The target is an HTH arsR-type domain-containing protein from Actinomycetes.

Target sequence: MMSSVEIEVLRALAHPVRLGIVRKLAVVPDICACDFTDEFEVSQPTISAHLKVLREAGLVTTKRRGTTICYSLVREPLGALAADLGALSVGEGALA

Starting minibinder sequence: SEARRILRPFADRFRRYGVSADVLARKLDRVADELRRNLPEFDAEEFFEAIGEIFARFLEAKNQ

The two are predicted to dock like this:
């Protein structure tokens, strides 16, 4: 049975734009807000709304650089989610 | 199942870190069923492929 936190993260990933954002952030160190609109061909308010959903789910973090905000992926929640969802149910895990 | 088929290429990468692709696939199939009911643009195959790539990458990075 999945926890409410796990469902919330998966729900945050269950939108084509948000999946695209996460996949892009997985391969670059960060992306500043203005670069998203060029990449995804959506308005700035739309991108900001999607980034807010991802940030509230704990999947992205922000750093202010002058007048712009740049986003990076938060690595641990995705790794932990994969481990929790896919863990074998027989006692302790097979790895140290 | 669709999740099992799509996650199969990631199975060895998952197993290295104690993650069963079969167990993960079963849970993701249940989530996908729920998401289809509530998200008309939801593409389960795209979701499973993206999740497989993302999870494998971050499991590997976590253990670097």
């Amino acid at each position: 049975m999945m926890s409410s936190v796990e469902i919330e993260v998966l729900r945050a990933l269950a939108h084509p734009v948000r999946l695209g954002i996460v996949r892009k952030l997985a391969v670059v160190p960060d992306i500043c807000a203005c670069d998203f609109t060029d990449e995804f061909e959506v308005s700035q308010p739309t991108i900001s709304a999607h980034l807010k959903v991802l940030r509230e789910a704990g999947l992205v973090t922000t750093k202010r650089r002058g007048t712009t905000i740049c986003y990076s992926l938060v690595r641990e929640p995705l790794g932990a989610l994969a481990a929790d969802l896919g863990a074998l149910s027989v006692g302790e895990g097979a790895l140290a | 199942s669709e999740a099992r088929r799509i996650l199969r290429p990631f199975a060895d990468r998952f197993r290295r870190y104690g993650v069963s692709a079969d167990v993960l696939a079963r849970k993701l199939d249940r989530v996908a069923d729920e998401l289809r009911r509530n998200l008309p643009e939801f593409d389960a195959e795209e979701f499973f492929e993206a999740i497989g790539e993302i999870f494998a990458r971050f499991l590997e990075a976590k253990n670097q």

Every structure and outcome described here comes from a computed prediction, and none reflects a measured affinity.

The first variant is E46Q, in the binder's third helix, where the glutamate only grazes target R23. The predicted interaction with the target is essentially unaffected, so the starting design remains the incumbent. The glutamine brushes target P16 and L19, while elsewhere binder V19 loses target A83 and binder E34 loses its salt bridge to target R11. Position 46 is probably too peripheral for its charge to matter much.

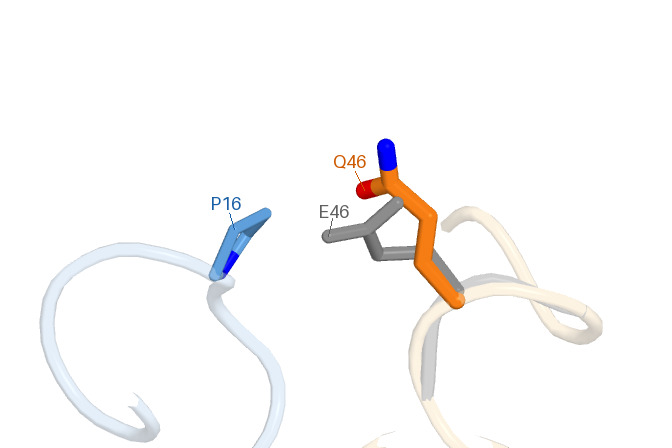
E46Q beside target P16, with the old binder overlaid on the new pose, the old side chain in gray, the new one in orange and the target residue in blue. In every panel, a dashed line is a polar contact in that particular model; the text goes by what most predictions agree on, which may be fewer bonds.

Next, S20D is paired with K27R. Loop residue S20 makes a backbone hydrogen bond with target G86 and touches L88, while K27, in helix 2, lies against target M2 and L85 and bonds to the L85 backbone. For binding, the pair is predicted to be on par with the incumbent and is not kept. D20 retains the backbone bond, which needs no particular side chain. R27 bonds to the backbone of target D84 and rests on L85 and L88, apparently an even trade.

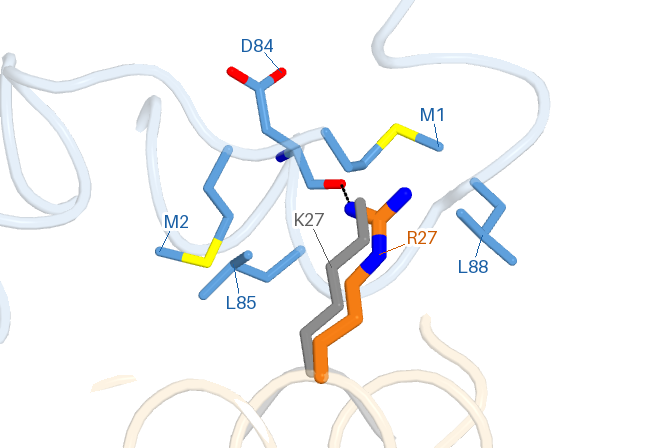
K27R with target M1, M2, D84, L85 and L88.

F58A trims a helix 3 ring that lies against target A26, L73, R75 and L78. Per the model, binding moves sharply upward, and this variant becomes the incumbent. The alanine touches only target L78, and the bridge from binder E34 to target R11 is absent, so the contacts alone do not explain the gain. Perhaps the ring is too bulky here, and a methyl group lets the helix sit more comfortably.

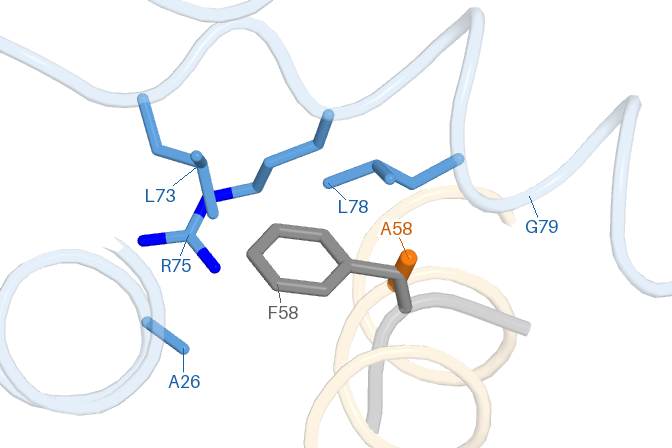
F58A among target A26, L73, R75, L78 and G79.

One turn further along helix 3, K62R replaces a lysine that has no lasting contact with the target. Predicted affinity goes up, and the mutation is carried forward. The arginine lies on target G79 and hydrogen-bonds to its backbone. Glycine leaves the main chain accessible, and the broad guanidinium group plausibly exploits that opening better than lysine's amine does.

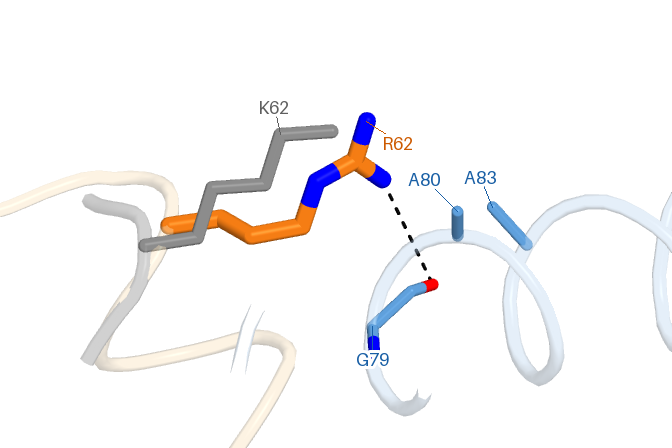
K62R with target G79, A80 and A83.

N38T changes a helix 2 asparagine that makes no persistent contact with the target. The modelled interaction is about the same, and the incumbent stays. Threonine does not engage the target either, which is probably why the swap matters so little.

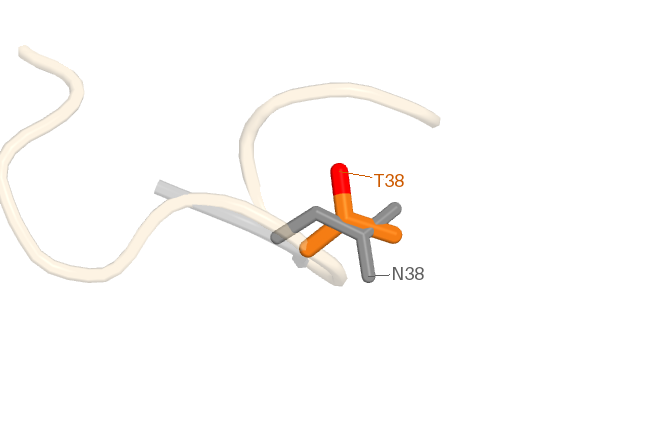
N38T, with no target residue near enough to be drawn.

K27R now comes with L39E. In the incumbent, K27 touches target L85 and bonds to its backbone, while loop residue L39 rests on target A14 and H15. The pair is predicted to bind better than the incumbent, and both mutations are kept. R27 still touches target L85 but lacks the hydrogen bond, and E39 has the same partners as the leucine. These contacts offer no clear explanation, and since neither mutation is tested alone, the credit stays with the pair.

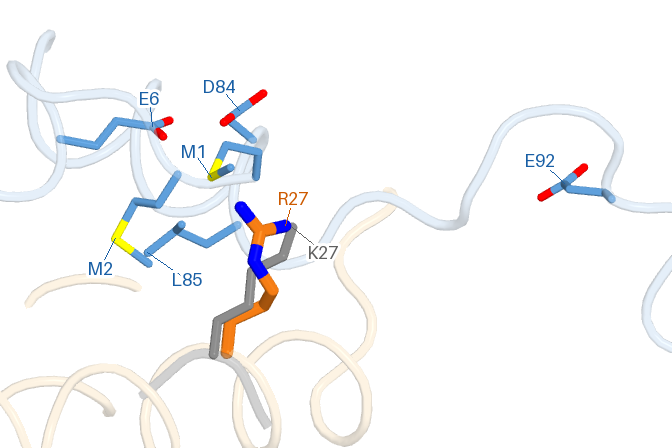
K27R with target M1, M2, E6, D84, L85 and E92.

V19N puts an amide in place of a loop valine that sits on target A82, A83 and G86. Computed binding moves steeply downward, and the valine stays. The model cannot place this variant reliably, so there are no new contacts to read. The target's alanines and glycine form a shallow nonpolar patch, where asparagine would probably shed water without finding hydrogen bonds in return.

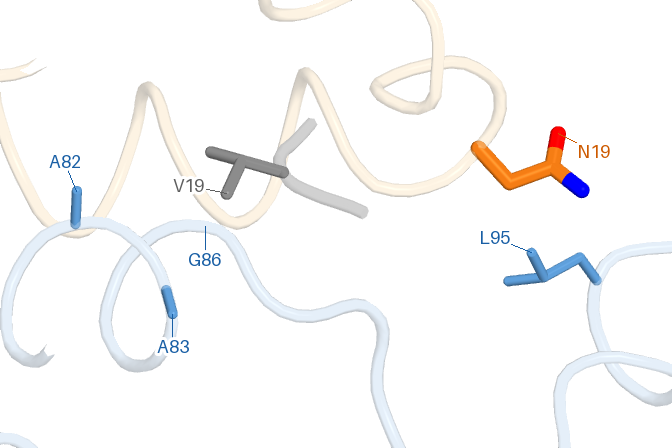
V19N overlaid on the earlier design's pose, with target A82, A83, G86 and L95.

E39G and R57S come together, changing the loop glutamate that touches target A14 and H15 and a helix 3 arginine that lies across target A26 and V27. Predicted affinity goes down, and neither is kept. Both new residues lack steady contact with the target. Binder E34 also loses its bridge to target R11, binder L35 leaves target A14, and binder E41 loses its hydrogen bond to target H15. Lost packing and a looser loop could both contribute.

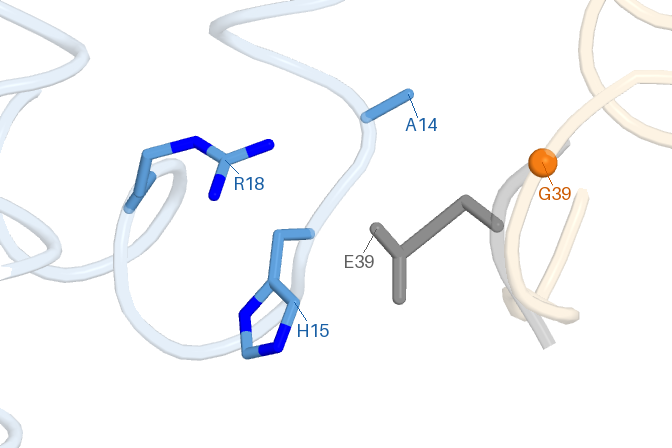
E39G with target A14, H15 and R18.

V23I adds a carbon to a helix 2 valine resting on target G86. The predicted interaction is little changed, so the incumbent holds. Isoleucine keeps that contact and also reaches target V90, while binder R62 loses its bond to target G79. There seems to be room for a slightly larger side chain, but no net reward.

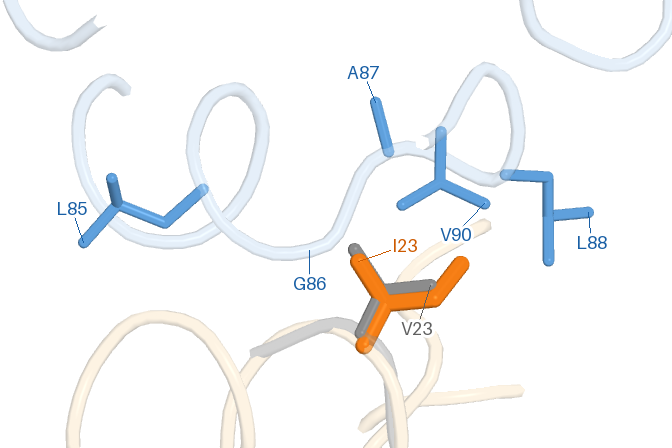
V23I with target L85, G86, A87, L88 and V90.

R57P alters just the helix 3 arginine that covers target A26 and V27. In modelled binding, the variant is inferior to the incumbent and is dropped. Proline makes no lasting contact, and binder L59 comes away from target G79 and A82, although binder E53 gains a salt bridge to target R23. The cost probably reflects the loss of arginine's long aliphatic stem, perhaps compounded by proline distorting the helix.

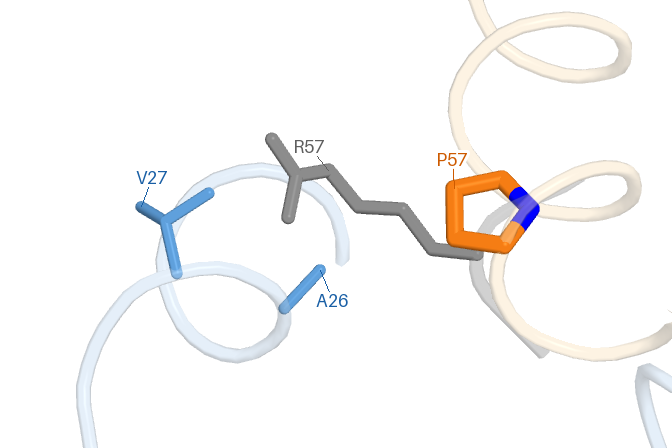
R57P beside target A26 and V27.

L24K is combined with F55V. L24, in helix 2, touches target L85, and F55, in helix 3, lies on target L81 and A82. Per the model, binding falls far below that of the incumbent, which is retained. No dependable bound arrangement emerges. Placing a charge against this hydrophobic surface and withdrawing a large ring from it could each be costly, and their effects cannot be separated here.

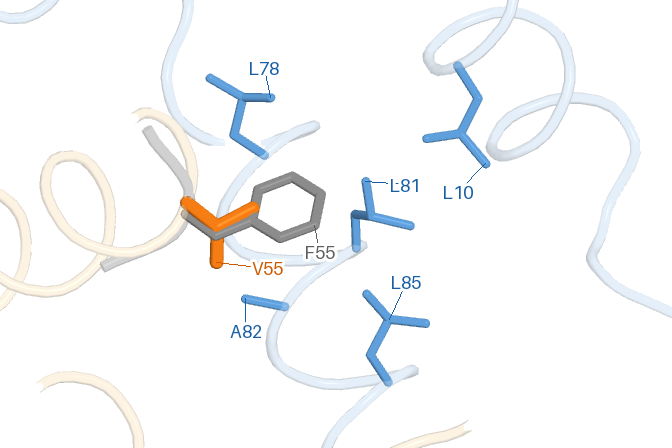
F55V with target L10, L78, L81, A82 and L85.

S20D returns alongside A50G. The loop serine shares a backbone hydrogen bond with target G86, and the helix 3 alanine sits against target L19 and R23. Predicted affinity stays about the same, and neither mutation is adopted. D20 preserves the bond and touches target L88, while G50 only skims the alanine's partners. Nearby, binder F47 trades target L19 for L10 and binder I51 picks up target L13, so modest repacking may offset the missing methyl.

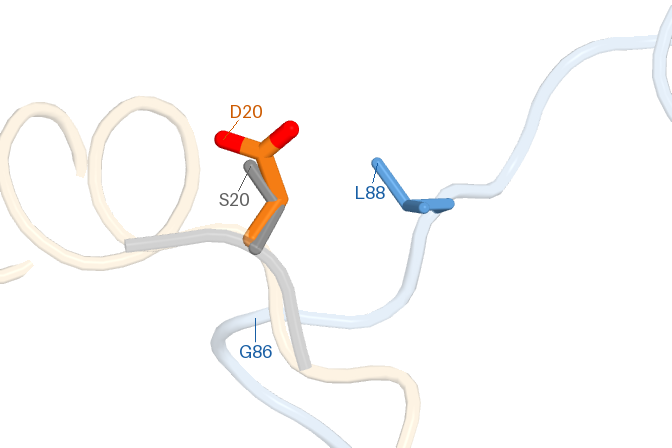
S20D beside target G86 and L88.

E41Y and A58Y introduce tyrosines at separate sites. Loop residue E41 hydrogen-bonds to target H15 and touches P16, while A58, in helix 3, touches target L78. The predicted interaction suffers badly, and the incumbent stands. Y41 rests on target H15 without the hydrogen bond, and Y58 meets target G79 instead of L78. A penalty for bulk at 58 would agree with F58A, though the mutation at 41 may share the blame.

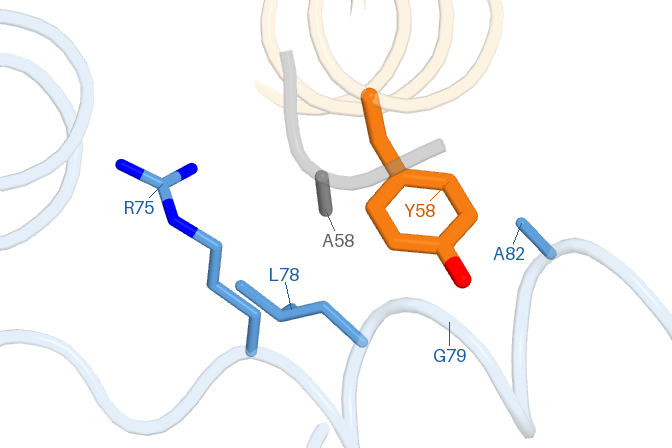
A58Y with target R75, L78, G79 and A82.

V31I enlarges a helix 2 valine nestled against target M2, I7 and L10. Its expected binding is level with the incumbent's, so valine is retained. Isoleucine keeps target M2 and I7 but loses L10. Either branched hydrophobic residue appears adequate for this patch.

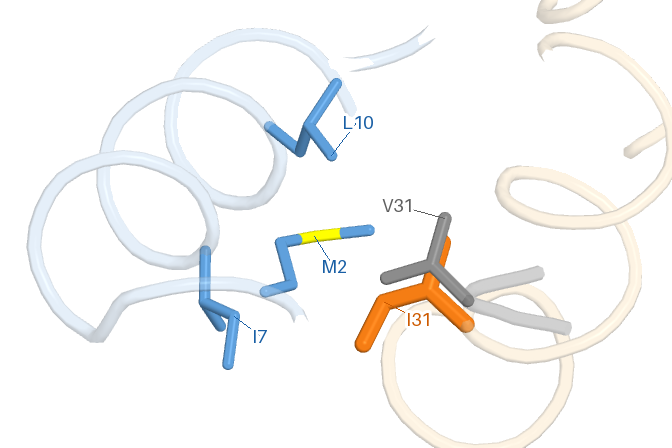
V31I with target M2, I7 and L10.

F47E exchanges a helix 3 phenylalanine, seated on target L13, A14 and L19, for glutamate. Modelled binding moves a long way downward, and the mutation is discarded. The variant has no convincing placement on the target. Most likely a carboxylate is costly to bury among these nonpolar residues and cannot replace the ring's packing.

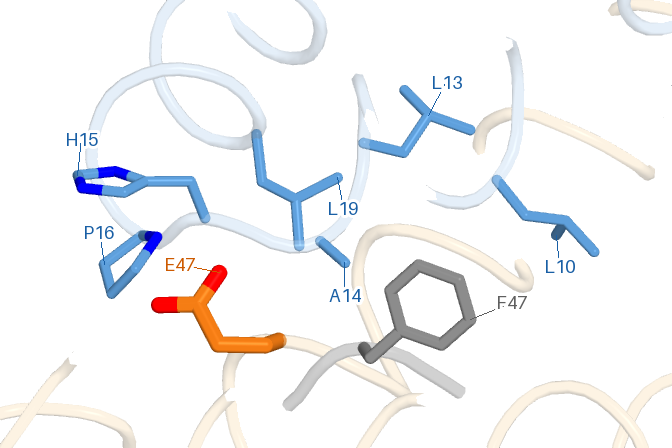
F47E among target L10, L13, A14, H15, P16 and L19.

R62W replaces the helix 3 arginine that lies on target G79 and bonds to its backbone. Predicted affinity goes down, and arginine stays. Tryptophan touches target E76 and G79 but makes no hydrogen bond there. Lysine also lacks that bond and also ranks below arginine, suggesting that the polar contact helps, although V23I loses it without an evident net cost.

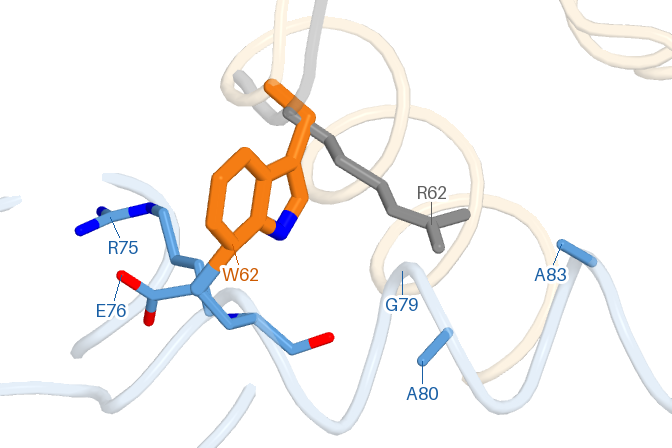
R62W with target R75, E76, G79, A80 and A83.

V23F is paired with A50E, changing the helix 2 valine on target G86 and the helix 3 alanine against target L19 and R23. The computed interaction suffers greatly, and the incumbent is unchanged. F23 spreads over target G86, A87 and L88, and E50 keeps the alanine's partners while adding a salt bridge to target R23. The added contacts do not account for the decline. One or both larger side chains may crowd a close approach between the proteins.

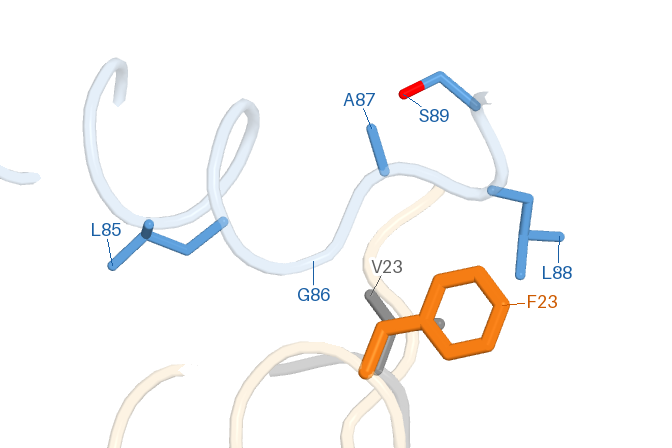
V23F with target L85, G86, A87, L88 and S89.

The best design overall carries K27R, L39E, F58A and K62R. It is predicted to bind far better than the starting design, with a confidently modelled interface.

Its sequence: SEARRILRPFADRFRRYGVSADVLARRLDRVADELRRNEPEFDAEEFFEAIGEIFARALEARNQ

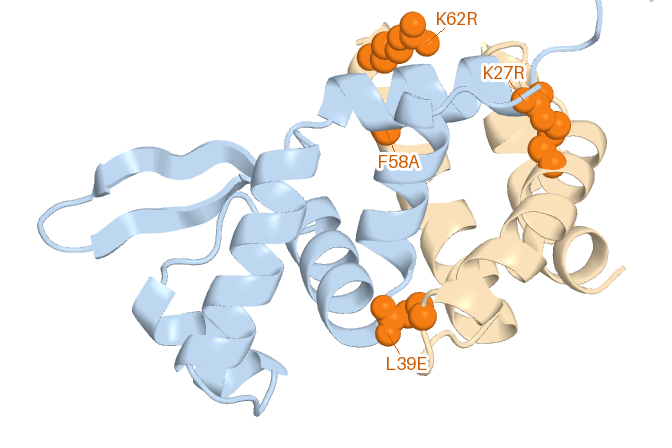
The whole final complex, with the target in pale blue, the binder in pale orange and the side chains that differ from the start as orange spheres.

The predictions favor a binder that covers this target's nonpolar helical surfaces with hydrophobic side chains. The clearest cases are binder F47, on target L13, A14 and L19, and binder V19, on target A82, A83 and G86. Binder L24 and F55 appear to do similar work around target L81 and L85, though they are tested only together. Binder position 31 accepts valine or isoleucine, while L28, L35, I54 and L59 add packing that no variant tests directly.

Fit seems to matter more than extra contact. The model prefers alanine to phenylalanine at binder position 58, and tolerates valine or isoleucine at 23 and alanine or glycine at 50. Around this core it favors arginine at 57, across target A26 and V27, and at 62, against the backbone of target G79. Binder R27 and E39 are favored as a pair, and position 20 keeps its backbone bond with either serine or aspartate. The changes to avoid, on these predictions, are polar or charged residues on the hydrophobic face, proline at 57, aromatic rings at 58 or 62, and added bulk at 23 and 50 together.